The target was a SnoaL-like domain-containing protein from Alphaproteobacteria, and the chain shown may be only one domain of it. The binder was a 72-residue minibinder. Everything below, poses and rankings alike, was computed; no assay was run.

Target sequence: MTMKIAQAVFALILMGTGTALADTKVLDRHGVTIKAGDLEGVMADYAPDAVVVTPPGAMSPTGVFAGKDVRKLFAILTNKENNPAVRTMETRYVKVNADTTIMHWVQHKGTPKQVSGHDVFVIRGGKILFQTVSIDPPKK

Starting binder: SEEEEEEYKFEKEILDIVKYAAQSAARDNPEMRREVRRVLRTSPLETAEDVKEAIKKLFKILVDHGIPLSFI

Backbone model:
Amino acid sequence: MTMKIAQAVFALILMGTGTALADTKVLDRHGVTIKAGDLEGVMADYAPDAVVVTPPGAMSPTGVFAGKDVRKLFAILTNKENNPAVRTMETRYVKVNADTTIMHWVQHKGTPKQVSGHDVFVIRGGKILFQTVSIDPPKK
Amino acid sequence: SEEEEEEYKFEKEILDIVKYAAQSAARDNPEMRREVRRVLRTSPLETAEDVKEAIKKLFKILVDHGIPLSFI
């Protein structure tokens, strides 16, 4: 009834919590690599056939970036010189099902420049297959 | 060189995306529209470095007007 039983219970708890955090590790790395301006690191977490959908009419008529276009999107977004808001970004995650996680984000929190939104990520096998970007309307 | 040509082509593709974003954001903003048009009219596009500089100028206009391209 000694230390052996306590060690087994402890190991089971750690194993369960470790597997529940796998998708958040991908998304944490995504944030780290974007903030570092590491285009190759960002792209390593995307599946070769991944699709990213941004708001239609913002960066393209459909907002759809697929295949080679995903890299172009992130080349723009990883340019730290042109994109200072990334340094201010705060995120939190809500796991919706086994493959799907929502990333809520805010930039310039607490200032007049504050912007917020959410992304929906589909992650399988440690790779992002599908992502959407939604931007909250400005507050009244 | 072949490497220079590939870099130029890539930067031109990036410019096309950023140009679309700037023109779209400026659609209902006459001041912003004048700024974007001036950059497009006056920026040389002969080398990859020229194209990168044009991209930088367009991106600055977007940032100055509070247009978020950094939400991922």

The site on the target combined greasy and polar ground. Its nonpolar part included Met59, Ile76, Leu77, Trp105, Val115, Val133 and Ile135. Around these lay Lys72, which is positively charged, Glu81, which is negatively charged, and the polar pair Asn82 and Asn83. The starting binder met this surface with helix 1, helix 3 and its C-terminal loop. Each mutant below was built on the running best, which at first was the starting binder itself.

### Mutant 1: Y20A

Consider Y20A. Relative to the running best, the predicted affinity of this binder for the target was lowered by a wide margin, and the mutation was dropped. Tyr20 sat in helix 1 and packed on a target loop, touching Gly57, Ala58, Met59, Ser60 and Pro61. The model gave no dependable placement for the mutant, so the contacts of Ala20 could not be read. The likely reason is size: alanine is too small to cover the stretch of loop that the tyrosine ring had covered.

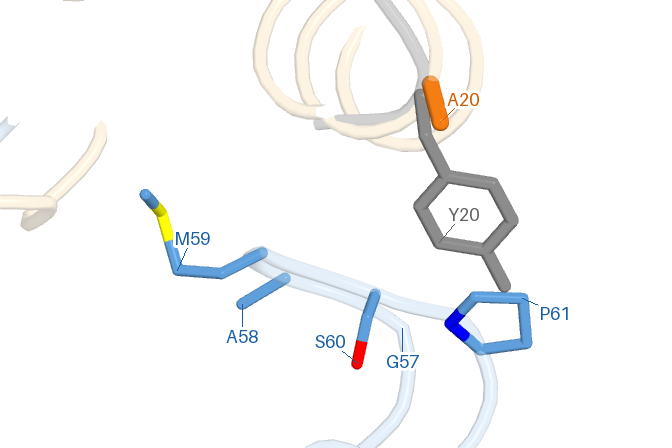
Y20A on the binder, with the old side chain in gray, the new one in orange and target residues Gly57, Ala58, Met59, Ser60 and Pro61 in blue. Here and below, any dashes link polar atoms that lie close in one sampled model; only those that persist from model to model count as bonds in the text.

### Mutant 2: I14Y

Binder with I14Y: by prediction, a far weaker hit than the running best, which stayed as it was. Ile14, in helix 1, had packed on the target's Lys72 and Ile76. Tyr14 kept Ile76, exchanged Lys72 for Ala75, and formed hydrogen bonds to the backbone of Ala75 and to Asn79. Elsewhere, the binder's Phe71 picked up Met59. The contact list grew, so it does not explain the drop. Perhaps the larger, partly polar side chain fitted poorly where a compact nonpolar one had been.

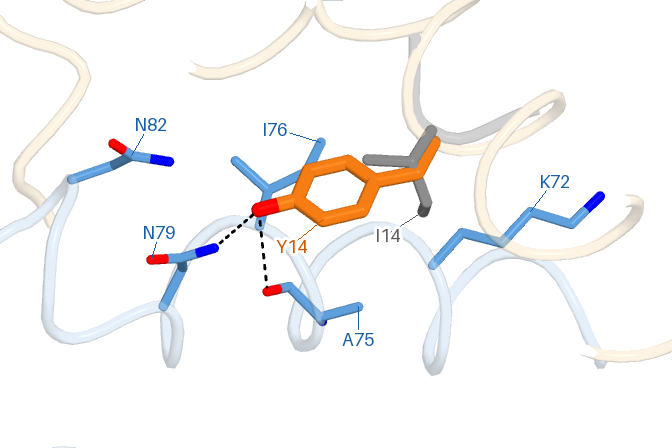
I14Y on the binder, beside target residues Lys72, Ala75, Ile76, Asn79 and Asn82.

### Mutant 3: K56R

Note on K56R: predicted binding went up, and the mutant became the running best. Lys56, in helix 3, had packed on the target's Glu81 and Asn82 and formed a salt bridge with Glu81. Arg56 still packed on Glu81, but the modelled salt bridge and the Asn82 contact were gone, as was a hydrogen bond from the binder's Ser70 to Asn83. The contacts alone would not have suggested a gain. What arginine did preserve was a positive charge beside an acidic residue, which probably matters here.

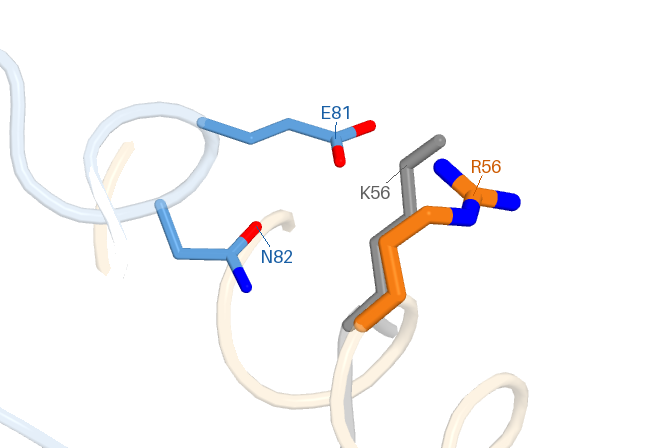
K56R on the binder, beside target residues Glu81 and Asn82.

### Mutant 4: I17M, V18I, Y20L and F59M

When I17M, V18I, Y20L and F59M were introduced together into the running best, predicted binding to the target was greatly weakened, and none was kept. The first three lie in helix 1 and the last in helix 3.

The pose shifted. Leu20 held only Pro61 of the five loop residues Tyr20 had touched. Met17 kept Lys72 but exchanged Met59 and Ile76 for Ser60 and Phe65. Ile18 kept Ile76 and added the target's Met59, while the binder's new Met59 kept Ile76 but lost Asn79 and Asn82. Ser24 also lost its hydrogen bond to the backbone of Gly57. The loss cannot be assigned to one mutation, though a non-aromatic side chain at position 20 plausibly contributed by covering less of the loop.

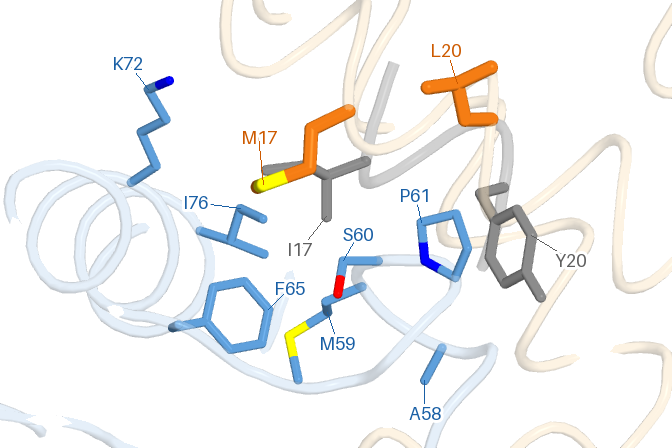
I17M and Y20L on the binder, beside target residues Ala58, Met59, Ser60, Pro61, Phe65, Lys72 and Ile76.

### Mutant 5: V63N

In silico, V63N should not alter affinity for the target noticeably, and the running best was left in place. Val63, in helix 3, had packed on the target's Asn82 and Pro84. Asn63 gave up that packing and formed a hydrogen bond to the backbone of Asn82. The new polar contact may simply have paid for the lost nonpolar one.

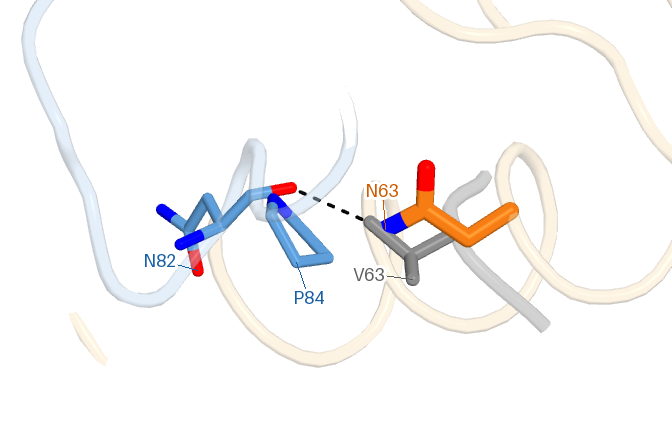
V63N on the binder, beside target residues Asn82 and Pro84.

### Mutant 6: A21N, S24D, F71I and I72A

Consider A21N, S24D, F71I and I72A, made together. Relative to the running best, the predicted affinity for the target was much lower, and all four were discarded. In helix 1, Ala21 had packed on the target's Met59, and Ser24 had bonded to the backbone of Gly57. In the C-terminal loop, Phe71 had packed on Thr54, Met59, Trp105, Val133 and Ile135. Ile72 had packed on His30, Ile34 and Met89, with a hydrogen bond from its own backbone to Gln131.

The mutant had no reliable pose, so its new contacts are unknown and the four effects cannot be separated. One plausible factor is that isoleucine lacks the aromatic bulk with which Phe71 filled its nonpolar surroundings.

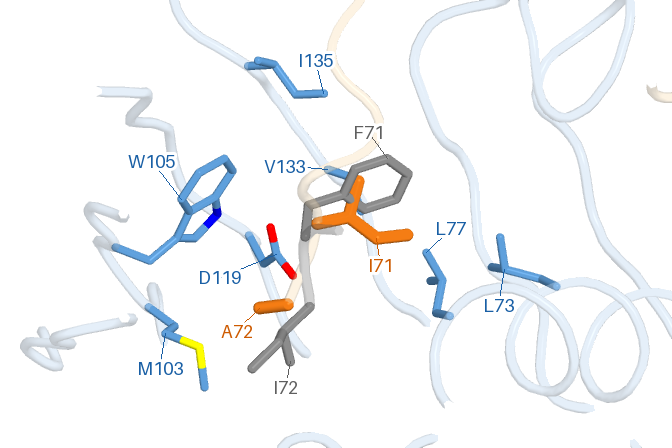
F71I and I72A on the binder, beside target residues Leu73, Leu77, Met103, Trp105, Asp119, Val133 and Ile135.

### Mutant 7: F59L and P68G

Binder with F59L and P68G: a stronger hit than the running best, as predicted, so both mutations were carried forward. In helix 3, Phe59 had packed on the target's Ile76, Asn79 and Asn82; Leu59 kept Asn79 and moved onto Glu81. In the loop, Pro68 had packed on Val115, while Gly68 was only loosely near Asn82.

Other contacts rearranged. Arg56 formed a salt bridge with Glu81, Lys60 packed on the same residue, and Ile17 reached Phe65. Against that, Val63 lost Pro84 and Phe71 lost Trp105. The closer engagement of Glu81 by positively charged side chains may have helped, but the pair was never split, so neither mutation can claim the gain.

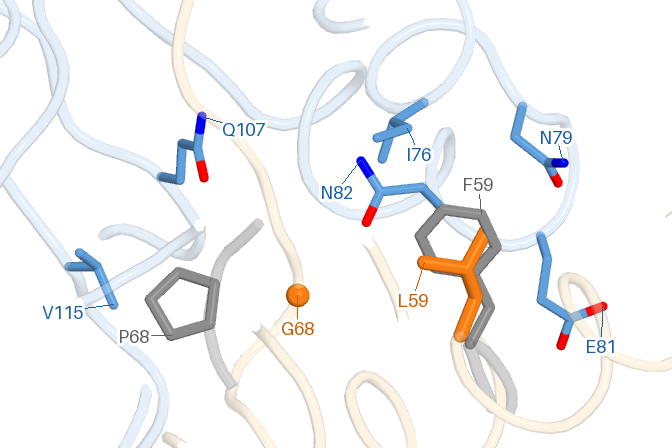
F59L and P68G on the binder, beside target residues Ile76, Asn79, Glu81, Asn82, Gln107 and Val115.

### Mutant 8: L59M

Note on L59M: predicted binding went down, and Leu59 stayed. The binder's new Met59 packed on the target's Ile76 and Asn82, where Leu59 had packed on Asn79 and Glu81. Val63 regained Pro84 and Ser70 packed on Trp105. However, Lys60 let go of Glu81, and the backbone of Leu69 lost its hydrogen bond to Asn82. That lost polar contact may have cost more than the fresh packing returned.

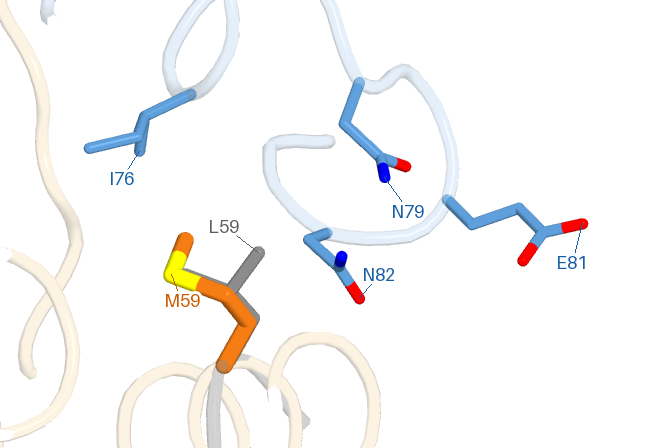
L59M on the binder, beside target residues Ile76, Asn79, Glu81 and Asn82.

### Mutant 9: F10V, L59T, L69W and I72L

When F10V, L59T, L69W and I72L were introduced into the running best, predicted binding to the target was severely weakened, and the set was dropped. Phe10, in helix 1, had packed on the target's Arg71 and Ala75; Val10 held no steady contact. Thr59 touched only Asn82, by packing and a hydrogen bond.

In the loop, Trp69 gained many neighbors: it packed on Met59, Ile76, Leu77, Asn82 and Asn83. Leu72 moved onto Phe74, Leu77 and Val133, leaving Ile34, Met89 and Met103 and losing the backbone hydrogen bond to Gln131. Arg56 also lost its salt bridge with Glu81. Which change mattered most is unresolved; the shorter valine failing to reach the target is one likely cost.

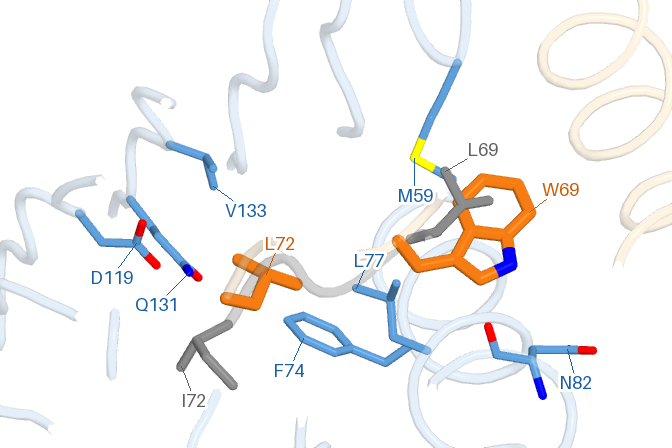
I72L and L69W on the binder, beside target residues Met59, Phe74, Leu77, Asn82, Asp119, Gln131 and Val133.

### Mutant 10: E13W, S24Y, F71L and I72T

In silico, the combination of E13W, S24Y, F71L and I72T should lower affinity for the target by a large amount, and the running best did not change. Glu13, in helix 1, had packed on the target's Lys72 and formed a salt bridge with it. Ser24 had bonded to the backbone of Gly57. Phe71 had lain among Thr54, Pro55, Met59, Leu77, Val133 and Ile135, and Ile72 among Ile34, Met89 and Met103.

No trustworthy pose came out, so the replacements cannot be described at the interface. Tryptophan carries no charge to pair with Lys72, which may be part of the story, but the other three mutations are equally open to blame.

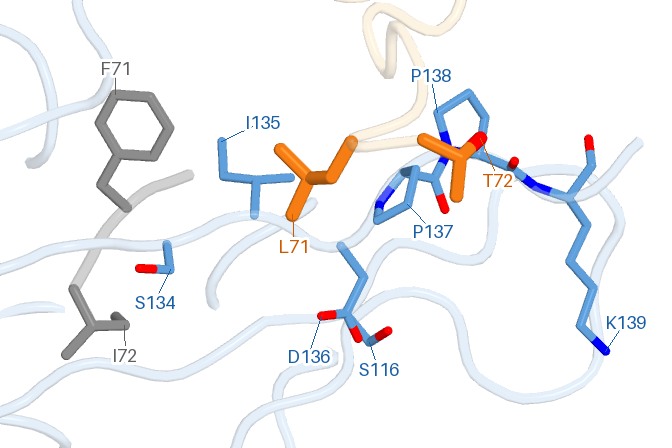
F71L and I72T laid onto the earlier design's pose, with target residues Ser116, Ser134, Ile135, Asp136, Pro137, Pro138 and Lys139.

### Mutant 11: E13Q and Y20F

Consider E13Q and Y20F. Relative to the running best, the predicted affinity for the target was lowered, and neither mutation was retained. Gln13 still packed on the target's Lys72, but a hydrogen bond replaced the salt bridge. Phe20 packed on the same five loop residues as Tyr20, from Gly57 to Pro61, and Phe71 regained Trp105. Losing the negative charge opposite Lys72 is the more visible change and the likelier cause, though this mutant alone could not prove it.

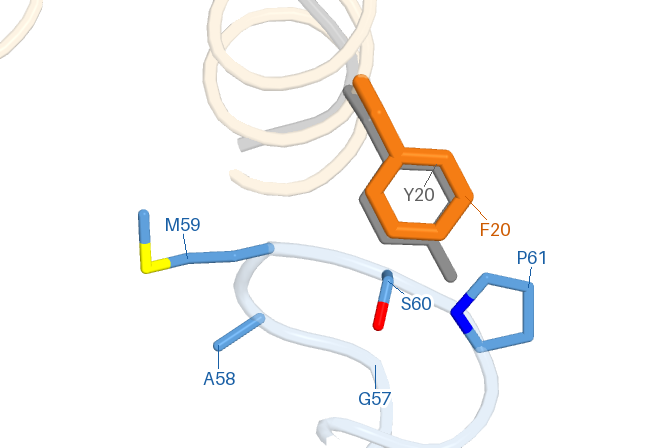
Y20F on the binder, beside target residues Gly57, Ala58, Met59, Ser60 and Pro61.

### Mutant 12: V18L, S24A, L69F and I72R

Binder with V18L, S24A, L69F and I72R: a much weaker hit than the running best by prediction, and not adopted. Leu18 kept the Val18 contact with the target's Ile76. Ala24 lost the hydrogen bond to the backbone of Gly57. Phe69 packed on Met59, Ile76 and Leu77, but the backbone hydrogen bond from position 69 to Asn82 disappeared.

Arg72 kept only Met103 from the nonpolar group that Ile72 had touched, and lost the backbone bond to Gln131. Tyr20 also let go of Gly57 and Ala58. A charged side chain is a poor match for the nonpolar Ile34, Met89 and Met103, which may account for some of the drop.

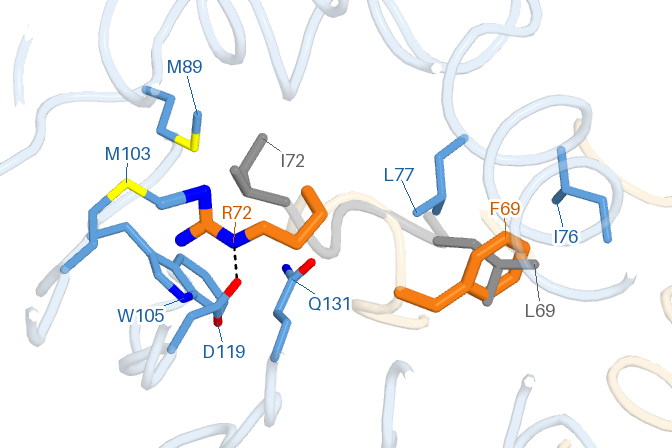
I72R and L69F on the binder, beside target residues Ile76, Leu77, Met89, Met103, Trp105, Asp119 and Gln131.

### Mutant 13: L59M, V63N, G68P and I72G

Note on L59M, V63N, G68P and I72G: predicted binding went up, and the four together became part of the running best. In helix 3, Met59 of the binder packed on the target's Ile76 and Asn82 instead of Asn79 and Glu81. Asn63 formed a hydrogen bond to the backbone of Asn82, where Val63 had been merely nearby.

In the loop, Pro68 packed on Ala85 and Val115, which Gly68 had not reached. Gly72 gave up the packing of Ile72, but its backbone bonded to His30 and Asp119. Phe71 gained Leu73 and Phe74, and the backbone of Leu69 bonded to Asn83 rather than Asn82. L59M had looked unfavorable alone, and V63N neutral in an earlier background, so the gain may depend on the combination or on the loop mutations.

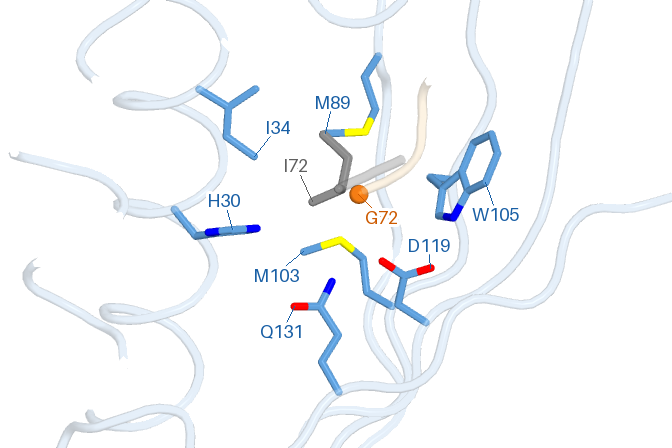
I72G on the binder, beside target residues His30, Ile34, Met89, Met103, Trp105, Asp119 and Gln131.

### Mutant 14: G66M, L69M, S70N and F71T

When G66M, L69M, S70N and F71T were introduced into the running best, predicted binding to the target was weakened heavily, and the loop was left as before. Met66 packed on the target's Lys113. Met69 kept Met59 but lost the backbone hydrogen bond to Asn83. Asn70 lost the hydrogen bonds that Ser70 had made to Asn83 and Gln107.

Phe71 had packed on Leu73, Phe74, Leu77, Trp105 and Val133, with a backbone hydrogen bond to Gln107. Thr71 kept no firm contact. A small, partly polar side chain could hardly fill that nonpolar space, although the other three mutations may share the blame.

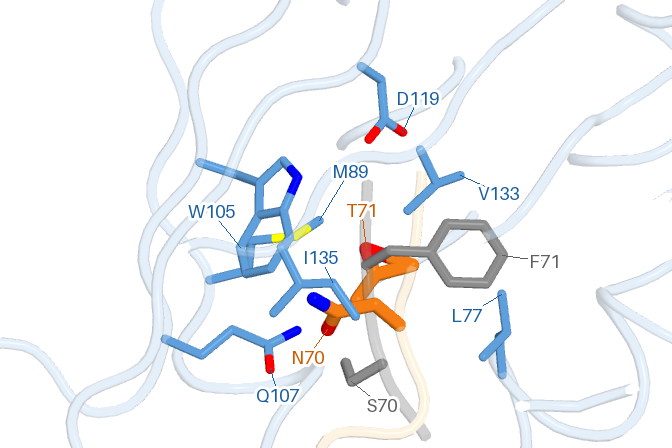
F71T and S70N on the binder, beside target residues Leu77, Met89, Trp105, Gln107, Asp119, Val133 and Ile135.

### Mutant 15: R56N

In silico, R56N should lower affinity for the target, and Arg56 was kept. Arg56 had packed on the target's Glu81 and Asn82; Asn56 instead formed a hydrogen bond to Asn79. Further away, Pro68 lost Val115, Phe71 lost Phe74, and the backbone of Gly72 lost its bond to Asp119. The simplest inference is that the neutral, shorter asparagine no longer offered a positive charge to Glu81.

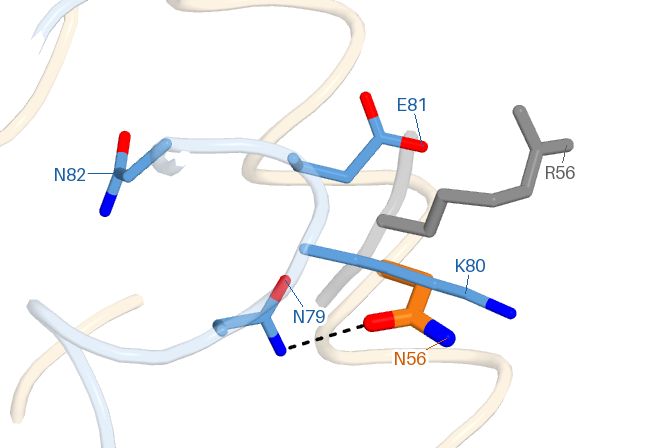
R56N on the binder, beside target residues Asn79, Lys80, Glu81 and Asn82.

### Mutant 16: I14R, S24A, M59E and L69N

Consider I14R, S24A, M59E and L69N. Relative to the running best, the predicted affinity for the target was lowered drastically, and the set was rejected. Arg14 packed on the target's Ala75 rather than on Lys72 and Ile76. Ala24 again lacked the hydrogen bond to the backbone of Gly57. Glu59 kept Asn82, with a hydrogen bond, but lost Ile76, and Asn69 lost both its packing on Met59 and its backbone bond to Asn83.

Arg56 also came away from Glu81. Placing a positive arginine in the neighborhood of Lys72 may have been unfavorable, but the four effects remain tangled.

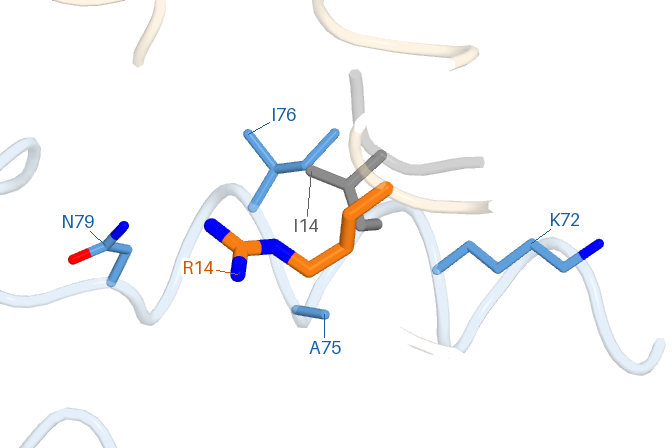
I14R on the binder, beside target residues Lys72, Ala75, Ile76 and Asn79.

### Mutant 17: P68A and G72N

Binder with P68A and G72N: a weaker hit than the running best, as modelled, so Pro68 and Gly72 remained. Ala68 lost the target's Ala85 and Val115 and was only loosely near Gln107. Asn72 kept the backbone hydrogen bonds to His30 and Asp119, added one to Gln131, and packed on Met89 and Met103. The backbone of Leu69 lost its bond to Asn83. A polar side chain against two methionines may be a mismatch despite the added contacts, but the lost packing at position 68 is just as credible a cause.

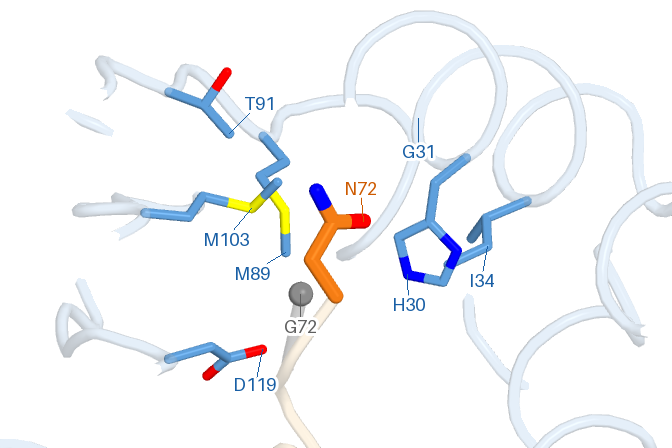
G72N on the binder, beside target residues His30, Gly31, Ile34, Met89, Thr91, Met103 and Asp119.

### Mutant 18: A21G

Note on A21G: predicted binding went down, and Ala21 was retained. Ala21 had packed on the target's Met59; Gly21 was merely close to Ala58. In the loop, Leu69 lost its backbone hydrogen bond to Asn83, Ser70 lost its hydrogen bond to Gln107, and Phe71 lost Leu73. Glycine has no side chain to set against Met59, which probably explains at least the local loss.

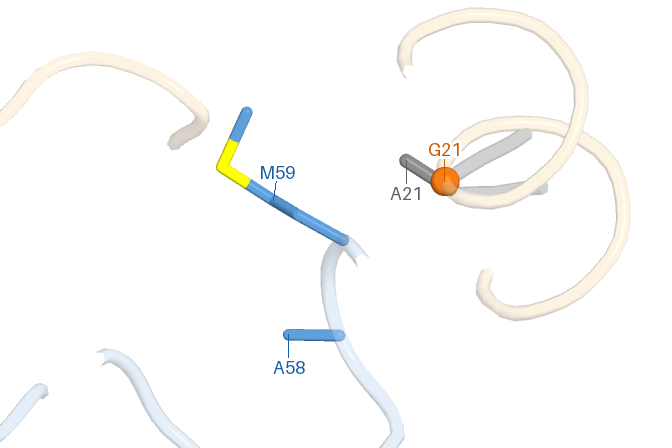
A21G on the binder, beside target residues Ala58 and Met59.

### Mutant 19: Y20F

When Y20F was introduced into the running best, predicted binding to the target was left essentially unchanged, and Tyr20 was kept. Phe20 packed on the same Gly57, Ala58, Met59, Ser60 and Pro61, and Leu69 gained Ile76. This suggests that the aromatic ring matters here and the hydroxyl adds little. It also makes E13Q the likelier source of the loss when the two were combined, although that test used an earlier background.

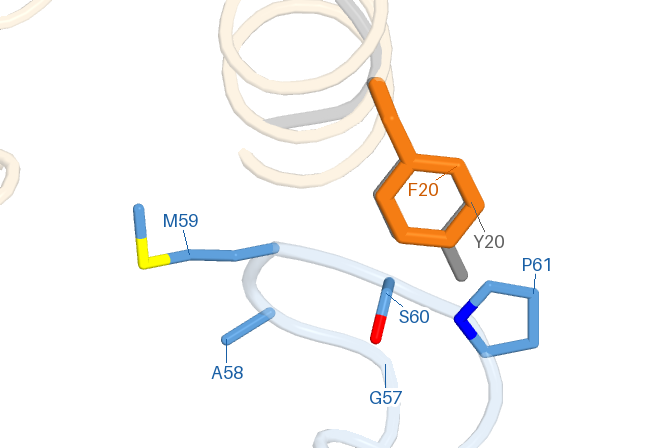
Y20F on the binder, beside target residues Gly57, Ala58, Met59, Ser60 and Pro61.

### The final binder

The overall best was the mutant that combined L59M, V63N, G68P and I72G. It was predicted to bind far more strongly than the starting design, from which it differs by K56R, F59M, V63N and I72G; position 68 had returned to proline.

Final binder: SEEEEEEYKFEKEILDIVKYAAQSAARDNPEMRREVRRVLRTSPLETAEDVKEAIRKLMKILNDHGIPLSFG

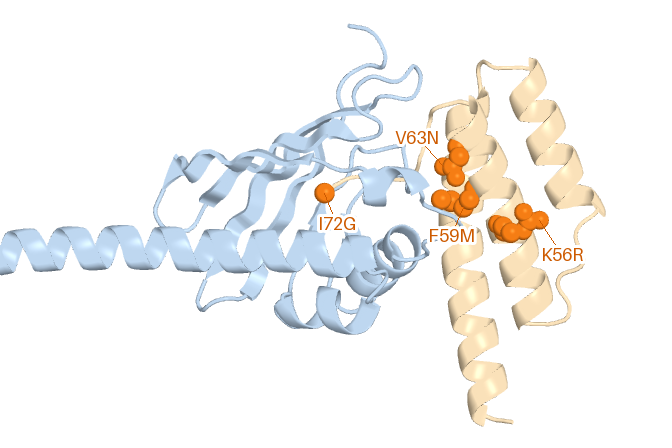
The whole final complex, with the target in pale blue, the binder in pale orange and the side chains that differ from the start as orange spheres.

### What this target wants from a binder

On helix 1, the predictions favor an aromatic ring at position 20 against the Gly57 to Pro61 loop; tyrosine and phenylalanine were about equal, and alanine was far worse. They favor a small alanine at 21 beside Met59, and a compact isoleucine at 14 rather than tyrosine. Glutamate at 13 suits Lys72, and its charge seems useful. Ser24 bonds to the backbone of Gly57, and Phe10 packs near Lys72 and Ala75. Replacements at 10 and 24 appeared only in losing groups, so their individual weight is unknown.

On helix 3, position 56 calls for a positive charge near Glu81, with arginine favored over lysine and asparagine disfavored. Position 63 tolerates either valine or asparagine. Position 59 depends on its surroundings: methionine lost to leucine alone, yet belongs to the best design.

In the loop, Phe71 fills a nonpolar area around Leu77, Trp105 and Val133. Every smaller replacement came in a group that fared far worse, so keeping the phenylalanine is the safer choice. Leu69 and Ser70 also look worth keeping, on similarly shared evidence. Glycine at 72 works through its backbone, and polar or charged side chains there appeared only in losing groups. Proline at 68 packs well in the best design, but glycine was also part of an improved pair.

The things to avoid are shrinking the ring at position 20, removing the charges that face Lys72 and Glu81, and judging a mutation by its number of contacts, since several mutants gained contacts and were still predicted to bind less well.